The surface this nanobody covers on its target, a SnoaL-like domain-containing protein from Pseudomonadota, takes in a helix bearing aromatic and charged side chains, the loop leading into it, and several neighbouring strands. All structures here are computed, and each outcome is a prediction drawn from them, not a measurement.

The target sequence: MNVIKKRFLVGFCLLSITSIVAAKDLTPRNLTQEEENRALVINFYDNFFNKHQVDVATKTLAEDYKQHNPYVPDGRSPAITYFEGFFKENPQSSAKIIRSSVDGDIVWLHVHSKVNNDDLGKAVVDIFRVKDGKIVEHWDVIQNVPEHAENSNTMF

The starting nanobody: QVQLQESGGGLVQAGGSLRLSCAASGTTFSKNTVGWYRQAPGKERELVAGIYSNGSTSYADSVKGRFTISRDNAKNTVYLQMNSLKPEDTAVYYCAVFRPVGDNYRQFVAYWGQGTQVTVSS

Here is the predicted structure of the unmutated complex.
Amino acid sequence: MNVIKKRFLVGFCLLSITSIVAAKDLTPRNLTQEEENRALVINFYDNFFNKHQVDVATKTLAEDYKQHNPYVPDGRSPAITYFEGFFKENPQSSAKIIRSSVDGDIVWLHVHSKVNNDDLGKAVVDIFRVKDGKIVEHWDVIQNVPEHAENSNTMF
Amino acid sequence: QVQLQESGGGLVQAGGSLRLSCAASGTTFSKNTVGWYRQAPGKERELVAGIYSNGSTSYADSVKGRFTISRDNAKNTVYLQMNSLKPEDTAVYYCAVFRPVGDNYRQFVAYWGQGTQVTVSS
Repeated sequence: MNVIKKRFLVGFCLLSITSIVAAKDLTPRNLTQEEENRALVINFYDNFFNKHQVDVATKTLAEDYKQHNPYVPDGRSPAITYFEGFFKENPQSSAKIIRSSVDGDIVWLHVHSKVNNDDLGKAVVDIFRVKDGKIVEHWDVIQNVPEHAENSNTMF
Repeated sequence: QVQLQESGGGLVQAGGSLRLSCAASGTTFSKNTVGWYRQAPGKERELVAGIYSNGSTSYADSVKGRFTISRDNAKNTVYLQMNSLKPEDTAVYYCAVFRPVGDNYRQFVAYWGQGTQVTVSS
């Protein structure tokens, strides 16, 4: 009786651990939707920041999209106006997407942003939320590319 | 500390003209992107015309050839000359200035005027 109780307790603990792991996997990712989200963001980003086609924002950004950069206002209209001027003044401006990632409705871009071909530029992580085929939220983290580095690996 | 004051709106017959003015304090229009926007009831605010620090301009397709944006640096004032007005030009018109923030040219702040009503009757 005591040996059976010990084996049952060990079996129950193993089943509990297995059940917890299995329960965490009961809600599988929607990989098709994630790839659609990633593609939407990449297409928007390239057309806007590399082709300087600011009108793509009227189709892809929500009118009232939420901005989390403390130095950038909410909404697509201010973004369109500012960047239209910036791109006219800086026709070589670019934002090369180095890599991307997606997790659910959040898309992450690692970017080398330059004002022109001679600019060392900035390393940018741009983060977007997609809802109903539109970009509804944006965050970023921005670091200058220095003239001097303590290693030879680049920031990209 | 940035203040924008718009003037020149009003009621006009179709085919008529108006000149909007936007005077600024606390910032310099010559160093910044300045835009005229409009918003009709139930529609999103749209860019009508922009003037940039290098003096170049841009226009929405719906107003090209009819509207002209200009800048008087001595008065720190931006104008919108609106000719051949149409009923679809009826909106509240806003002046806005967009100023870069910090050393990151992808960061900016927008300052808006209060708006001036333009009404074009048929």

Numbering runs sequentially along each chain, without an antibody scheme. The binder's CDR2 loop meets the target helix around Lys88 and Glu89, while CDR3 stretches from target Tyr71 across Tyr82 to Ser113 and Lys122. Each step makes substitutions in the template, the best binder so far.

## Step 1: Across the three loops

Would threonine 33 to histidine, tyrosine 52 to phenylalanine, serine 58 to phenylalanine and arginine 106 to asparagine mature affinity? No, predicted affinity falls sharply.

In the template, binder Arg106 lies against target Phe49 and hydrogen-bonds to Ser113. Asparagine may be too short to do the same, but the variant cannot be placed reliably, so the cause remains open.

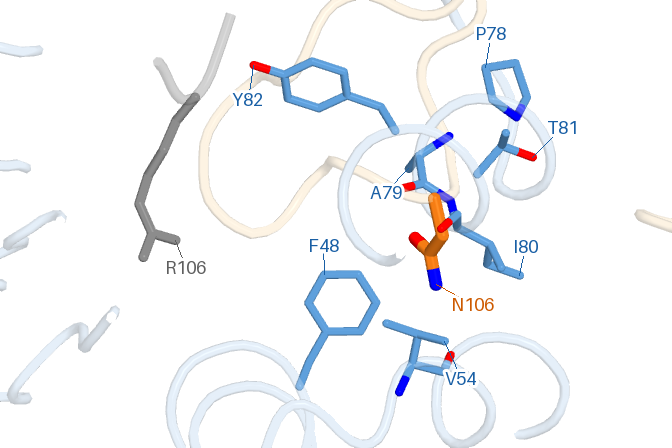
Arginine 106 to asparagine, overlaid on the template's pose, with the old side chain gray, the new one orange and target residues including Pro78, Thr81 and Tyr82 blue. Each close-up shows one of several predicted models, with close polar atoms joined by dashes; only those that persist from model to model count as bonds in the text.

## Step 2: Redistributing aromatic rings

Would a variant with tyrosine 52 to tryptophan, proline 100 to arginine, asparagine 104 to tyrosine and phenylalanine 108 to valine outcompete the template? No, it is predicted to lose heavily.

Binder Phe108 nestles among target Val72, Pro73, Pro78, Ala79 and Tyr82. Valine would probably underfill that hydrophobic patch, although no dependable pose emerges to show it.

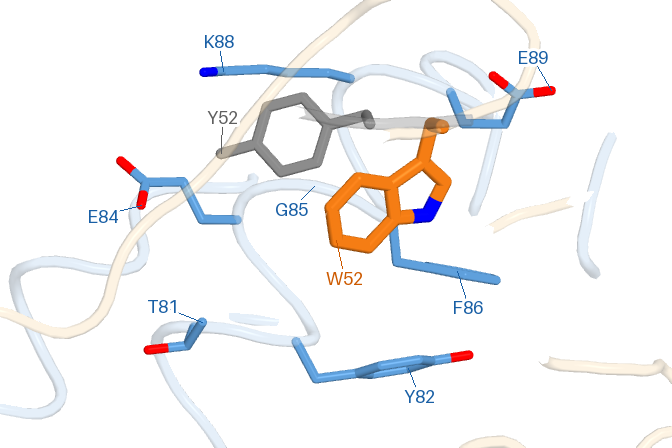
Tyrosine 52 to tryptophan, beside target Gly85, Lys88 and Glu89.

## Step 3: Along the helix

Do tyrosine 52 to leucine, serine 58 to asparagine, phenylalanine 98 to tryptophan and tyrosine 105 to histidine strengthen or weaken the complex? They greatly weaken the modelled complex.

Binder Phe98 rests on target Pro78, Thr81 and Tyr82, while binder Tyr105 touches Phe86 and Val115 and hydrogen-bonds to Ser113. Resizing both rings may spoil that fit, but the new arrangement is uncertain.

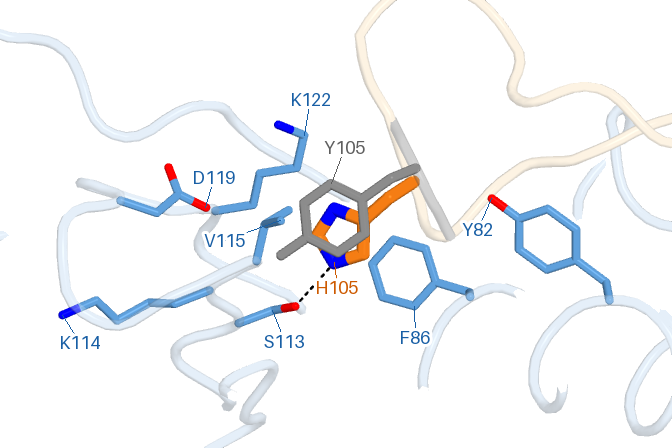
Tyrosine 105 to histidine, near target Phe86, Ser113 and Val115.

## Step 4: Adding positive charge

Is the combination of asparagine 54 to leucine, serine 56 to arginine, aspartate 103 to asparagine and asparagine 104 to lysine affinity-maturing? No, it erodes predicted affinity.

Binder Ser56 sits near target Lys88, and binder Asp103 and Asn104 contact target Lys122. Extra positive charge near these lysines could be repelled, though there is no trustworthy pose to check.

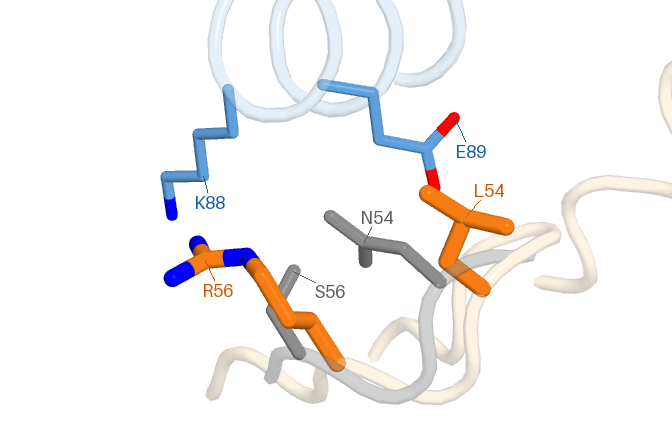
Serine 56 to arginine and asparagine 54 to leucine, beside target Lys88 and Glu89.

## Step 5: An aromatic and a base

Would tyrosine 52 to tryptophan with arginine 106 to lysine outcompete the template? No, this variant is expected to lose.

Tryptophan adds bulk where binder Tyr52 meets target Gly85, Lys88 and Glu89. Lysine keeps the charge but lacks arginine's broad hydrogen-bonding head. Either could matter, and the variant's placement is unresolved.

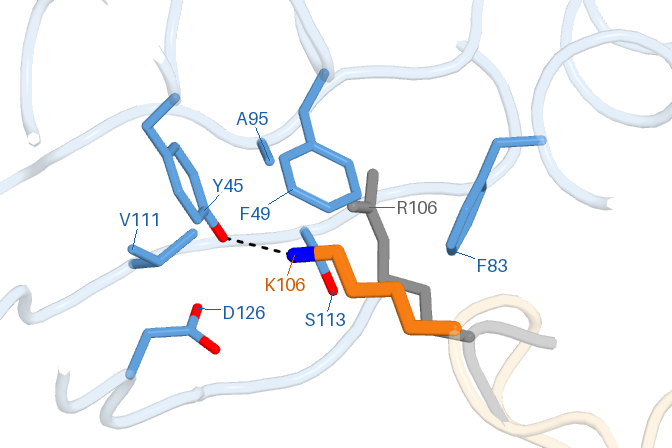
Arginine 106 to lysine, among target Tyr45, Phe49, Ser113 and Asp126.

## Step 6: Two arginines and a hydroxyl

Do serine 58 to arginine, proline 100 to arginine and phenylalanine 108 to tyrosine strengthen or weaken the complex? They strengthen it greatly in the prediction, and this becomes the template.

Binder Ser58 only grazes the helix, whereas Arg58 forms salt bridges with target Asp55 and Glu84. Binder Arg100 settles against target Tyr82, which proline hardly reaches. Binder Tyr108 keeps most of the old ring's contacts and adds a hydrogen bond to the backbone of target Ala79.

Elsewhere, binder Asp103 gains a salt bridge to target Lys122, while framework Glu44 loses one to target Arg76. Longer reach and new polar partners plausibly explain the gain, but the substitutions share the credit.

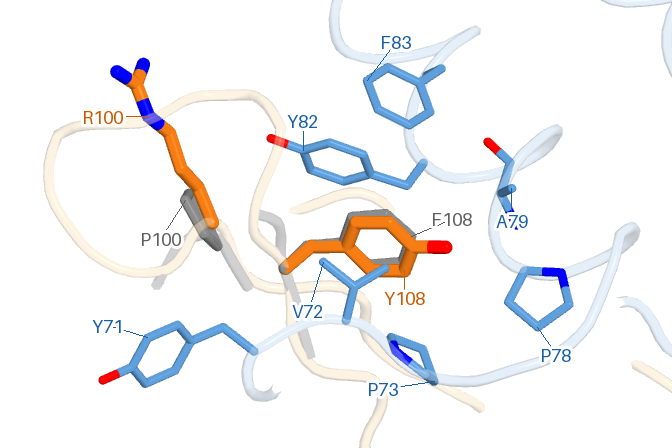
Phenylalanine 108 to tyrosine and proline 100 to arginine, with target Pro78, Ala79 and Tyr82.

## Step 7: Positions 58, 107 and 108

Would arginine 58 to serine, glutamine 107 to tyrosine and tyrosine 108 to phenylalanine count as affinity maturation? No, computed affinity drops steeply.

Serine gives up both salt bridges, and phenylalanine loses the bond to target Ala79. Binder Tyr107 still touches target Asn69 but lacks glutamine's hydrogen bond to it. Packing alone apparently cannot replace these polar links.

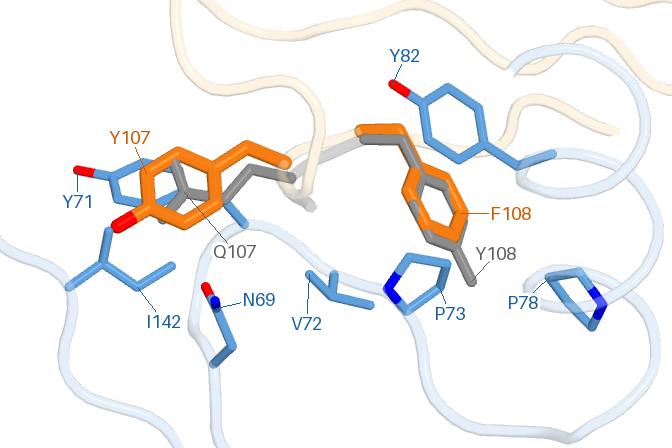
Tyrosine 108 to phenylalanine and glutamine 107 to tyrosine, near target Asn69, Tyr71 and Pro78.

## Step 8: Positions 53, 107 and 108

Would serine 53 to proline, glutamine 107 to tyrosine and tyrosine 108 to phenylalanine beat the template to the target? No, the variant is predicted to lose.

The hydrogen bonds to target Asn69 and Ala79 vanish again, and binder Pro53 merely touches target Glu89, to which serine hydrogen-bonds. The setback is smaller than in step 7, suggesting that keeping binder Arg58 helps, although position 53 also differs.

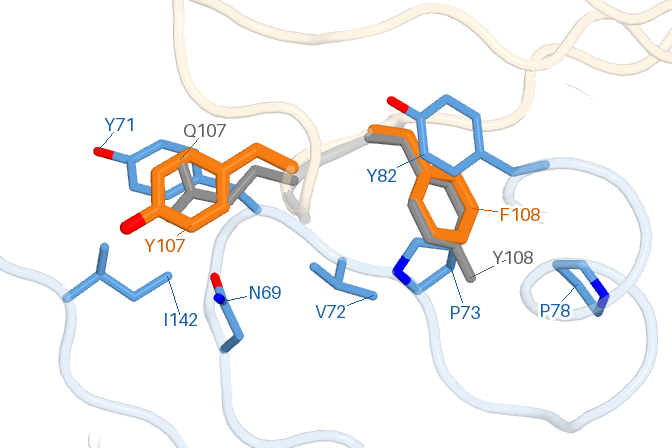
Glutamine 107 to tyrosine and tyrosine 108 to phenylalanine, with target Asn69, Val72, Tyr82 and Ile142.

## Step 9: A stretch of CDR3

Do tyrosine 52 to threonine, arginine 106 to tyrosine, glutamine 107 to valine and tyrosine 108 to methionine tighten or loosen the complex? They are predicted to loosen it severely.

In the current template, binder Arg106 forms a salt bridge with target Asp126 and hydrogen-bonds to Tyr45 and Ser113. Removing its charge along with its neighbours' polar groups probably dismantles that network, though no convincing pose results.

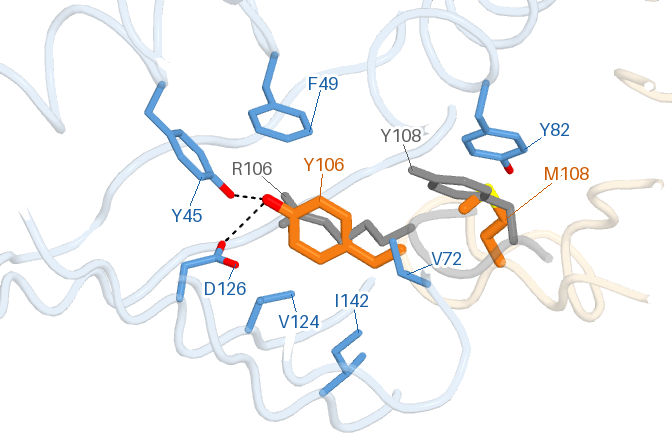
Arginine 106 to tyrosine and tyrosine 108 to methionine, near target Tyr45, Tyr82 and Asp126.

## Step 10: Rings in place of charges

Would arginine 58 to tyrosine and aspartate 103 to tryptophan mature affinity? No, predicted affinity is far lower.

Neutral rings cannot reproduce the salt bridges from binder Arg58 to target Asp55 and Glu84, or from binder Asp103 to target Lys122. That is a likely explanation, although the variant's own contacts are uncertain.

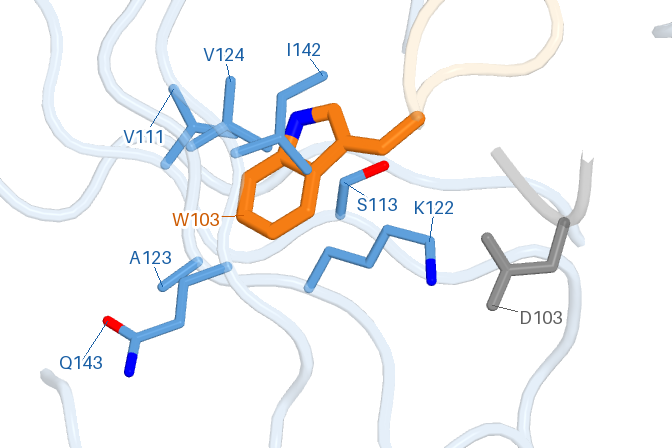
Aspartate 103 to tryptophan, overlaid on the template's pose near target Lys122, Val124 and Ile142.

## Step 11: Histidine and valine

Would tyrosine 52 to histidine with alanine 110 to valine outcompete the template? Yes, the prediction suggests it would, and both carry forward.

Binder His52 retains tyrosine's hydrogen bond to target Glu84 and its packing along the helix. Binder Val110 only brushes target Pro73 and Pro78. Binder Ser56 gains contact with target Lys88, while framework Tyr37 loses hydrogen bonds. These shifts do not clearly explain the improvement.

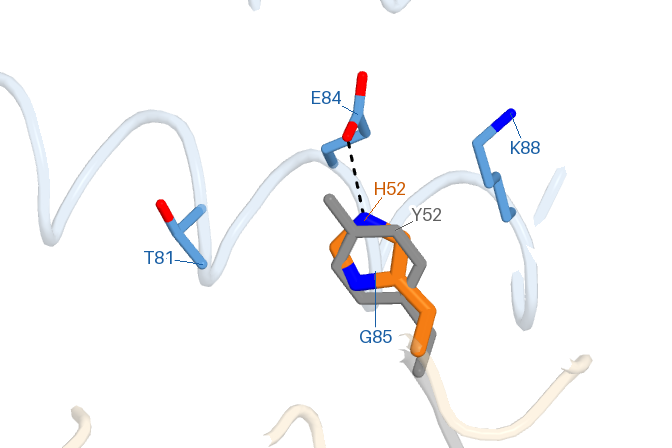
Tyrosine 52 to histidine, against target Thr81, Glu84, Gly85 and Lys88.

## Step 12: Around the rim

Do lysine 31 to histidine, threonine 33 to serine, arginine 99 to glutamate and valine 109 to arginine strengthen or weaken the complex? They strengthen the modelled complex and join the template.

None of the new side chains does more than skim the target. However, binder His52, Arg100 and Tyr108 gain packing against target Thr81, Tyr82 and Ala79, respectively. The benefit may be indirect, through how the loops settle.

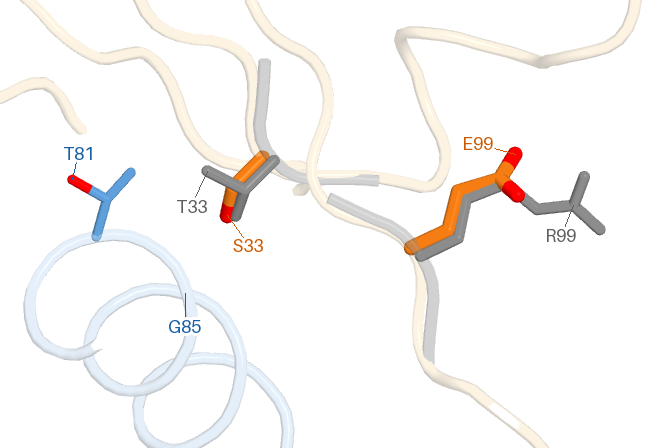
Threonine 33 to serine and arginine 99 to glutamate, with target Thr81 and Gly85.

## Step 13: Two CDR3 rings

Are phenylalanine 98 to tyrosine and tyrosine 108 to glutamate affinity-maturing together? No, they sharply erode predicted affinity.

Both template rings lean on target Pro78 and Tyr82. Glutamate would bring a charge into largely nonpolar surroundings, which is usually costly. Without a reliable pose, though, the added hydroxyl at binder position 98 remains a suspect too.

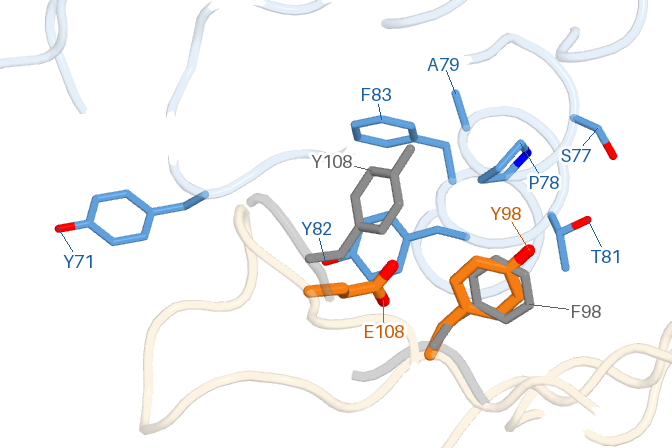
Tyrosine 108 to glutamate and phenylalanine 98 to tyrosine, overlaid on the template's pose near target Pro78, Thr81 and Tyr82.

## Step 14: Positions 52, 101 and 106

Would histidine 52 to tyrosine, valine 101 to isoleucine and arginine 106 to glutamine win against the template? No, the variant is expected to lose.

Binder positions 52 and 101 keep their contacts. Binder Gln106 lies against target Phe49 and Phe83 but lacks arginine's links to Tyr45 and Asp126, and binder Tyr105 loses its bond to target Ser113. Those losses are a plausible cause, though undoing His52 may contribute.

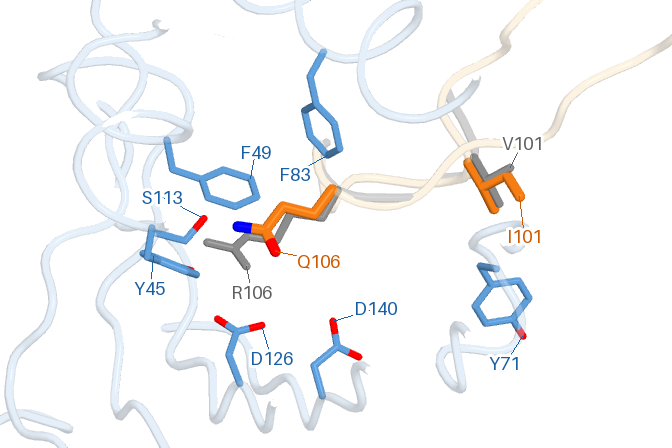
Arginine 106 to glutamine and valine 101 to isoleucine, with target Tyr45, Phe49, Tyr71 and Asp126.

## Step 15: Neutral polar side chains

Do arginine 58 to glutamine and aspartate 103 to serine strengthen or weaken the complex? They weaken the predicted complex greatly.

Binder Gln58 touches target Glu84 and binder Ser103 scarcely reaches target Lys122, with the salt bridges gone at both sites. Binder His52 also loses its bond to Glu84. Polarity without charge seems insufficient for this pair.

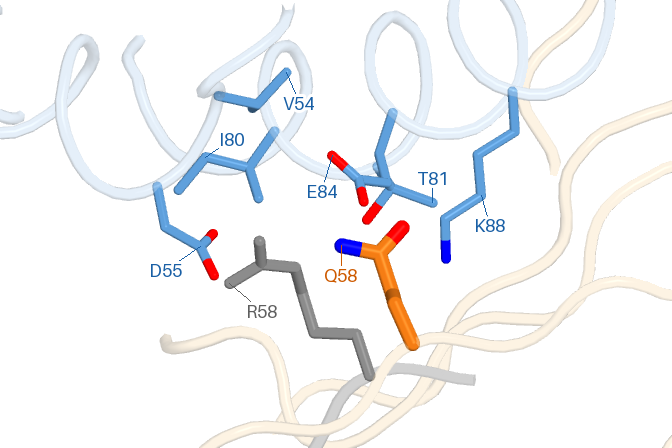
Arginine 58 to glutamine, near target Asp55, Ile80 and Glu84.

## Step 16: Aromatics at 58 and 101

Would arginine 58 to tyrosine with valine 101 to tryptophan mature affinity? No, computed affinity falls a long way.

Binder Trp101 contacts target Tyr71, as valine does. Binder Tyr58 rests on target Glu84 without the salt bridges, and binder His52 again loses its hydrogen bond. Since binder Asp103 is unchanged, this adds to the case for Arg58, although tryptophan's bulk could also hurt.

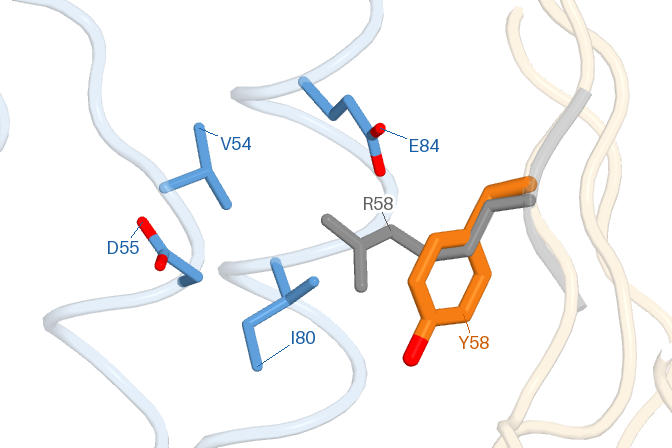
Arginine 58 to tyrosine, near target Val54, Asp55, Ile80 and Glu84.

## What this target wants

The best design is the template from step 12, which combines the substitutions of steps 6, 11 and 12. Its interface is confidently modelled, and it is predicted to bind far better than the starting nanobody.

Its sequence: QVQLQESGGGLVQAGGSLRLSCAASGTTFSHNSVGWYRQAPGKERELVAGIHSNGSTRYADSVKGRFTISRDNAKNTVYLQMNSLKPEDTAVYYCAVFERVGDNYRQYRVYWGQGTQVTVSS

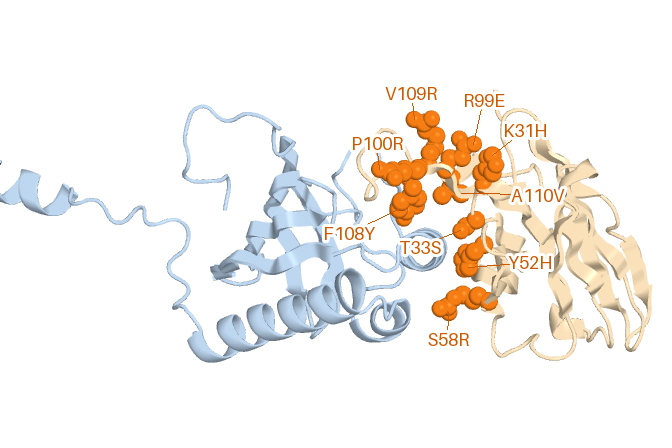
The final complex, with the target pale blue, the binder pale orange and side chains that differ from the start as orange spheres.

The predictions favor matched charges: binder Arg58 against target Asp55 and Glu84, binder Asp103 against target Lys122, and binder Arg106 against target Asp126. Between these, they favor binder rings along the helix, with Phe98, Tyr105 and Tyr108 gathered around target Tyr82 and His52 beside target Glu84. Hydrogen bonds from binder Gln107 to target Asn69 and binder Tyr108 to target Ala79 complete the fit.

They disfavor combinations that neutralize those charges, remove the ring at binder position 108, put tryptophan at 52, or add positive charge near the target's lysines. Every step changes several residues, so each of these preferences is an inference from the overall pattern.